# Fitting a nanobody to the helices and loops of a tautomerase-like protein

The site on this target, a tautomerase cis-CaaD-like domain-containing protein from Panagrolaimus, poses a mixed chemical problem. Its helices display greasy side chains beside positive charges, while its loops offer backbone groups, more nonpolar surface and scattered polar residues. A binder has to cover the greasy parts without leaving polar groups cut off from both water and partners.

Target sequence, possibly one domain of the protein: MPTHYIYHTPGQFTTEDKKGLTESITKIYTNPLGPNLPAFYVVILFVPIDEEDFFVGGKNTKNFVRICVTHIARSFETHEIAKRFLEIYENALAPFIKEKGFDWEVDIEQIDRNLCRVNALALPLSNSDAEKEWVRLNKPVQY

Starting nanobody: QVQLQESGGGLVQPGGSLRLSCAASGTSSSRYIMGWYRQAPGKERELVASIDVFANTKYAESVEGRFTISRDNVKNTLYLQMNSLKPEDTAMYYCRDIWTGSWGQGTQVTVSS

Predicted starting complex, target first:
């Protein structure tokens, strides 16, 4: 449900960098006192793009990371709150990107929750009993 | 460094209301998950209410329906509206940035007949 497409050049991230990025992102969404999403909602895809196919400002680069995020199960109340989330997100990922000297860009797109299926099931309402059961089981179940 | 300052505590009769405020200052960029905790004499500090950036709220069973957590993102202020107060609500109330683990200094709420 939060799906993260991380476009990068080959070799830009080690296996340990990818694990660290994945752990940092997953923690943002799974805190029991916060969003408390089922862990399986967090999908992260590292998408390597050869330098010859990666352009920024009309020029090839191997020092850029492009992150496209989709949110479905949760949405922001206000623009100011969304800005706060972006700061938290960027701070959590900075050790792997900014501190490595890479340029980067992050955006978040909100998807209509009514146009989402998980194993052919409708998405439970936020904080419903069904969503809590999906947290506990870490898998989608009939409800 | 996050600095959290509570205000709005005091003495109130049973059935009364109070509104607690928590102002965040300093270099805090958090406010991702914020909460109110309380500690009665001789008891452990307990969660009263929390709110996250997606507006998910959680309440202790003992206060649900009577207390409301909210925030003002322009003023960077967290609130706890406490209605129908009972003597059992007497405690020191603390604001917490749950994501960073930072605590405020606390404000006393005393409910006495």

All structures and binding effects here are computed rather than measured, and may be mistaken. Numbering is sequential along each chain, with no antibody scheme. Mutations are always in the binder, mainly in its recognition loops, CDR1 to CDR3. Each trial is compared with the working design, the best one so far.

## CDR1 and CDR2 against the target's loops

Trial 1 changes Y to H at position 32 and I to T at position 33, both in CDR1. Binder Y32 rests against target I28, F85 and I88 and hydrogen bonds to the I28 backbone, while binder I33 lies along target N31, L33 and G34. Predicted affinity is far lower, and the variant cannot be placed reliably. Both replacements are smaller and more polar, which may cost nonpolar burial, but their effects cannot be separated here.

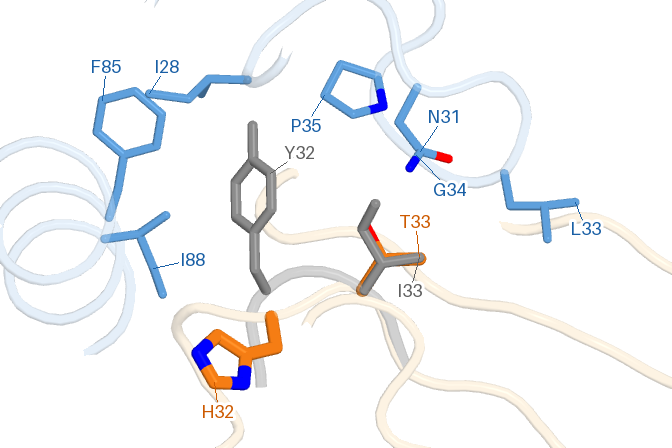
Y to H at position 32 and I to T at position 33, laid onto the earlier pose near target I28, L33 and F85, with old side chains gray, new ones orange and target residues blue. The close-ups each come from a single predicted structure, whose polar contacts are dashed; the text counts only contacts that most of the models share.

Trial 2 changes F to W at position 54 in CDR2, where phenylalanine touches target P35, H71, R74, S75, F76 and F85. The variant is predicted to bind better and becomes the working design. Tryptophan keeps most of these neighbors, exchanging target H71 for Y29, although binder V53 loses touch with target F85. The broader ring probably fills this space more fully.

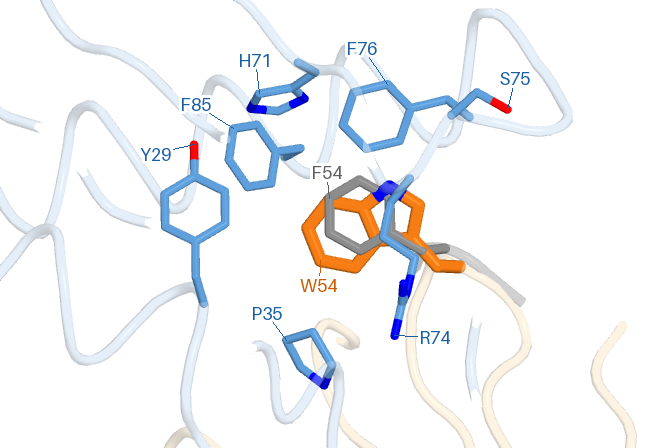
F to W at position 54, among target Y29, P35, H71, F76 and F85.

Trial 3 changes I to M at position 33, replacing the side chain against target N31, L33 and G34. It scores far below the working design and yields no dependable binding geometry. Methionine is also nonpolar, so this loop seems to need isoleucine's branched shape as well as its greasiness.

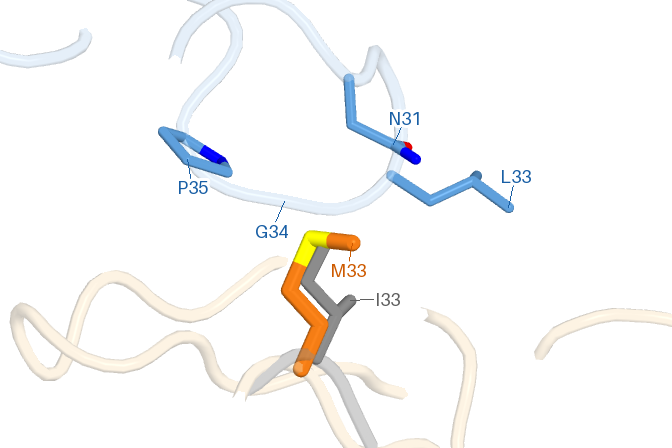
I to M at position 33, beside target N31, L33, G34 and P35.

## The helical face

Trial 4 combines W to F at position 54 with W to Y at position 99. Binder W54 contacts target Y29, P35, R74 through F76 and F85, and binder W99, in CDR3, covers target K27, I28 and I88. The pair is expected to hurt greatly. F54 recovers most of its earlier contacts, while Y99 only grazes target K27 and I88. Undoing trial 2 presumably explains some of the loss, and thinner helix coverage may add to it.

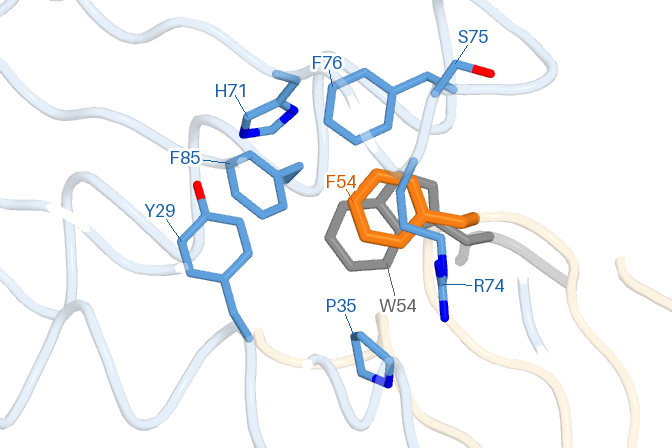
W to F at position 54, surrounded by target Y29, P35, H71, F76 and F85.

Trial 5 changes V to I at position 53, where valine now touches only target I81. Predicted affinity is higher, so I53 joins W54 in the working design. Isoleucine reaches target R84 and F85 as well as I81, suggesting that one extra carbon closes a gap against the helix.

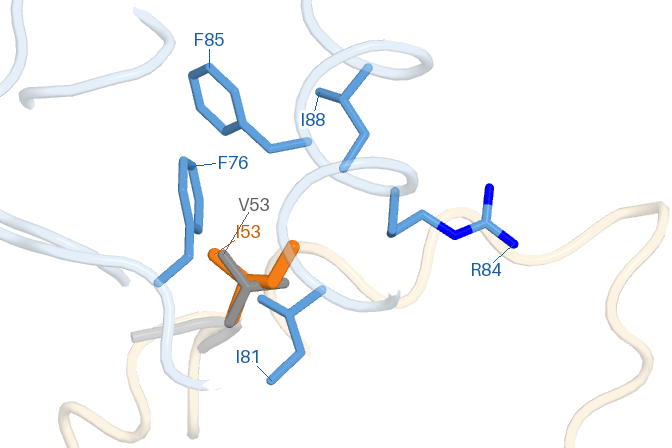
V to I at position 53, facing target I81, R84 and F85.

Trial 6 changes T to Y at position 100, a CDR3 residue with no lasting target contact. The variant scores about level, and threonine stays. Tyrosine hydrogen bonds to target N91, but such a bond may merely replace one with water.

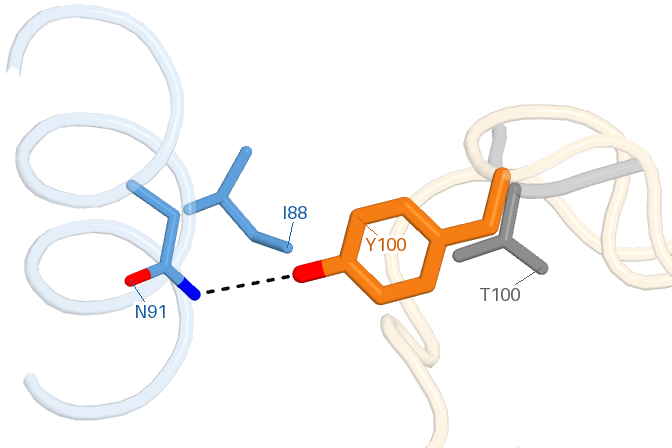
T to Y at position 100, near target I88 and N91.

## The polar edge of CDR2

Trial 7 changes N to F at position 56, whose amide hydrogen bonds to target N127. This variant is predicted to bind worse. The ring leans on N127 without that bond. Contacts appear elsewhere, including a hydrogen bond from binder W54 to the target S75 backbone, but apparently do not make up for the lost polar partner.

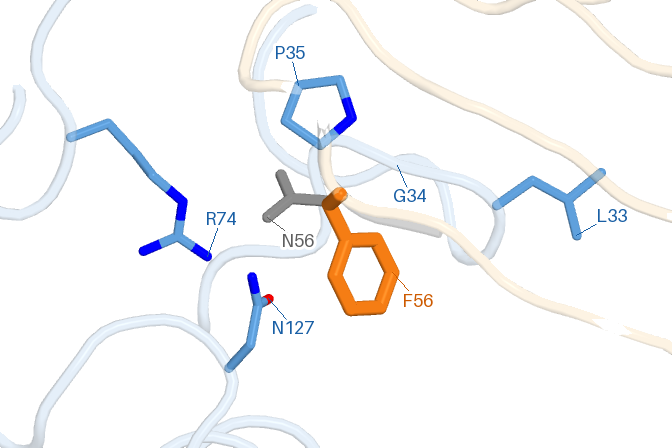
N to F at position 56, with target P35, R74 and N127.

## CDR1 and the helices

Trial 8 changes Y to S at position 32, where the ring meets target I28, F85 and I88. Predicted affinity is much lower, with no trustworthy model of the complex. Serine keeps a hydroxyl but is probably too short to span these residues or reach the I28 backbone.

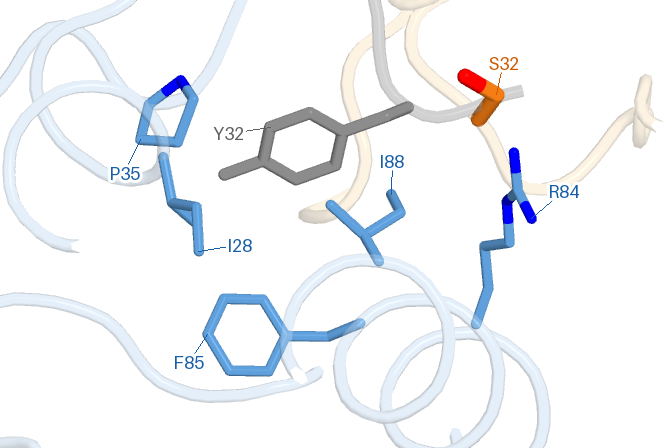
Y to S at position 32, opposite target I28, F85 and I88.

Trial 9 changes R to L at position 31, where the binder's positive charge sits close to that of target R84. Predicted binding is essentially unchanged, so arginine remains. Leucine settles against R84, which also gains a hydrogen bond from binder N76. These favorable-looking contacts do not explain the flat result.

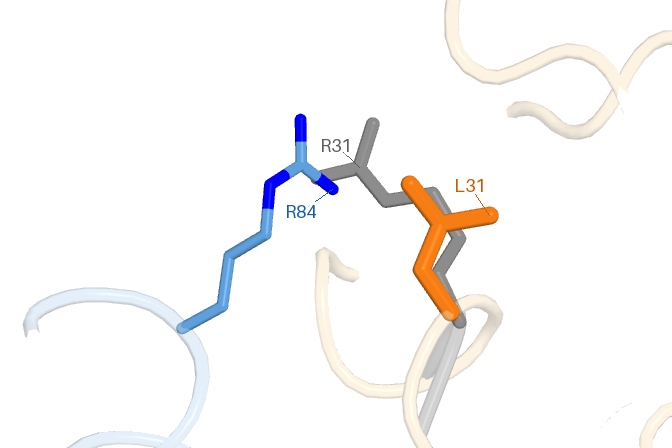
R to L at position 31, next to target R84.

## Around the perimeter

Trial 10 pairs S to T at position 28 with T to Y at position 100. Neither original residue touches the target consistently. The pair is expected to make little difference and is set aside. Binder T28 still finds no partner, while Y100 touches target I88 and hydrogen bonds to N91, perhaps too exposed to add much.

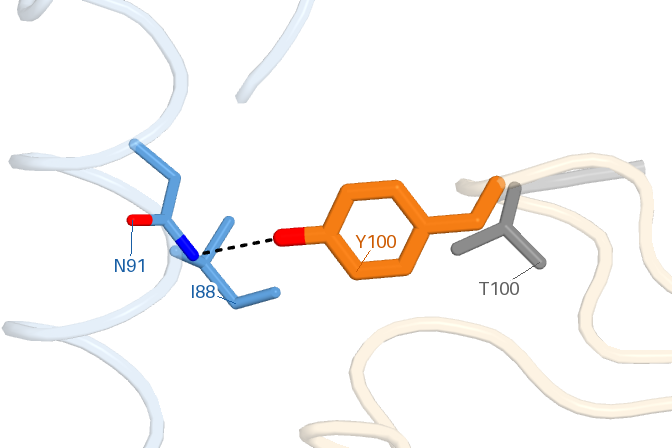
T to Y at position 100, alongside target I88 and N91.

Trial 11 combines A to Y at position 55 with T to Y at position 100, again replacing residues without stable target contacts. It scores about even with the working design, which is retained. Binder Y55 brushes target E77 and I81, and Y100 bonds to target N91. Neither ring seems to bury much surface.

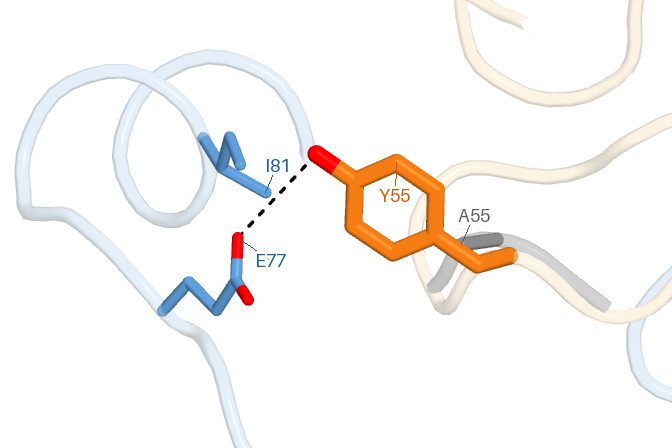
A to Y at position 55, near target E77 and I81.

## Nonpolar contacts of CDR3 and CDR1

Trial 12 changes W to V at position 99, the residue covering target K27, I28 and I88. The variant is predicted to bind far worse. Valine holds no steady contact, binder I33 loses target P35, and binder S50 loses its hydrogen bond to the target L33 backbone. The large ring may therefore help seat the wider interface.

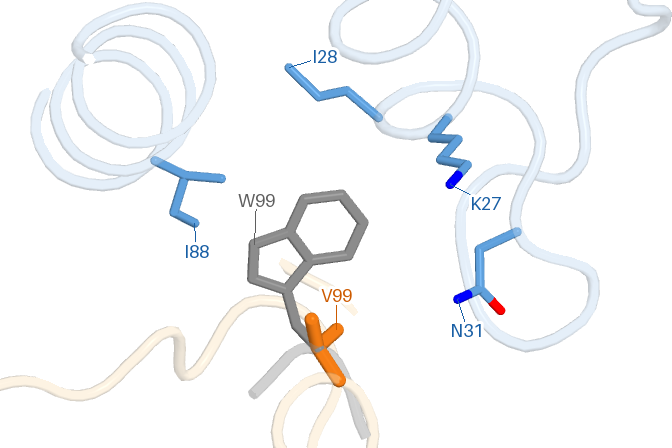
W to V at position 99, facing target K27, I28 and I88.

Trial 13 changes I to P at position 33 and N to Y at position 56. Binder I33 lines target N31 and L33 through P35, and binder N56 bonds to target N127. The variant scores far below the working design, and its placement is uncertain. Proline could distort CDR1 and tyrosine could spoil the polar pairing, so either may be responsible.

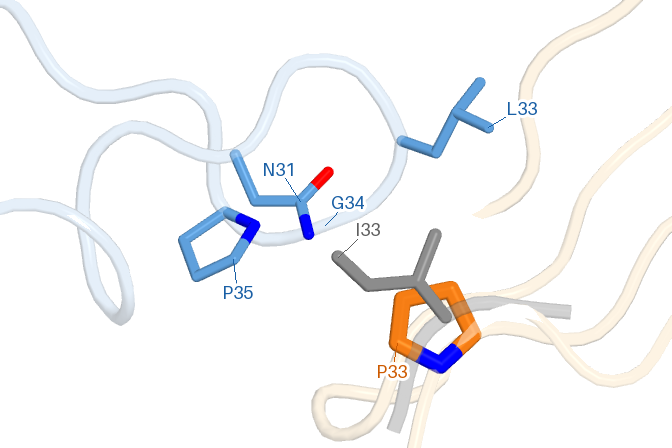
I to P at position 33, along target N31, L33, G34 and P35.

## CDR2 along the loop rim

Trial 14 changes A to Y at position 55 alone, where alanine has no persistent target partner. Predicted affinity hardly moves, and alanine stays. The ring lies against target I81, a contact that seems to be worth little by itself.

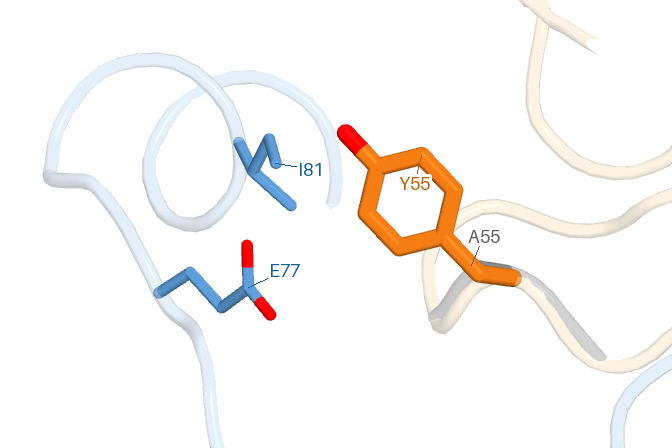
A to Y at position 55, beside target E77 and I81.

Trial 15 joins A to Y at position 55 with K to V at position 58. The alanine lacks a regular contact, and the lysine rests on target L33. The pair is expected to help, and both enter the working design. Binder V58 keeps the L33 contact, Y55 now hydrogen bonds to target E77, and W54 bonds to the target S75 backbone. Since Y55 alone is neutral, valine appears to make the difference, perhaps because a compact, uncharged side chain suits a leucine neighbor. It is never tried alone, so the gain may require both.

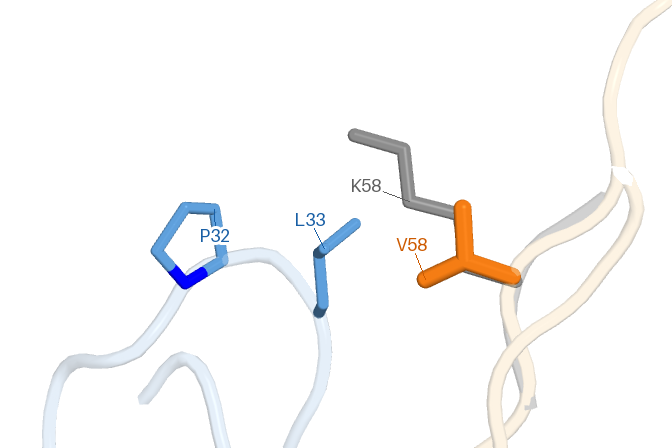
K to V at position 58, near target P32 and L33.

Trial 16 changes N to D at position 56, the hydrogen-bond partner of target N127. The variant is predicted to bind about equally well, so asparagine is kept. Aspartate preserves the bond and adds a salt bridge to target R74. The cost of stripping water from these charges may cancel their attraction.

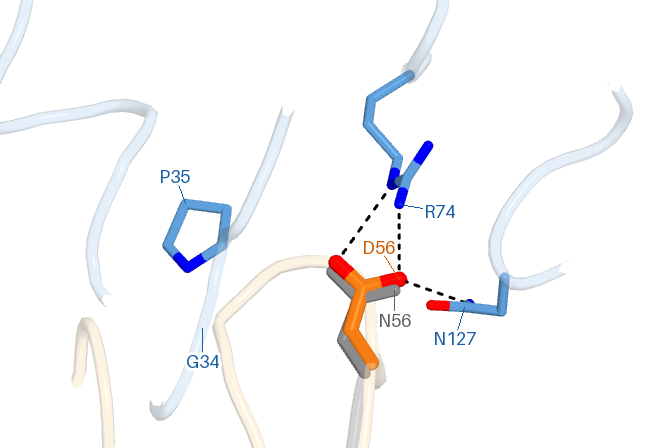
N to D at position 56, with target R74 and N127.

## The whole interface

The best design comes from trial 15 and scores far above the start, with a confidently modelled interface. Its mutations all lie in CDR2: V to I at position 53, F to W at position 54, A to Y at position 55 and K to V at position 58.

Final nanobody: QVQLQESGGGLVQPGGSLRLSCAASGTSSSRYIMGWYRQAPGKERELVASIDIWYNTVYAESVEGRFTISRDNVKNTLYLQMNSLKPEDTAMYYCRDIWTGSWGQGTQVTVSS

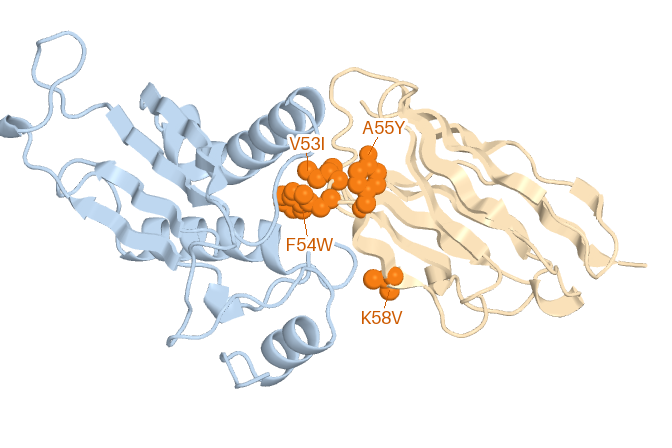
The final complex, with the target pale blue, the binder pale orange and side chains that differ from the start as orange spheres.

The predictions favor a binder anchored by large aromatics, Y32 and W99, around target I28 and I88, with branched I33 along the loop bearing target L33. In CDR2 they favor I53 against the helix, W54 between target P35 and F76, and Y55 together with V58. Binder position 56 does best with a small polar side chain, asparagine or aspartate, that can hydrogen bond to target N127.

They argue against shrinking the aromatic anchors, replacing I33 even with nonpolar methionine, or putting a ring at position 56. An added hydrogen bond at position 100, a salt bridge at 56 or removal of the charge at 31 brings little predicted benefit. Close nonpolar fit, with existing polar partners preserved, appears to matter most.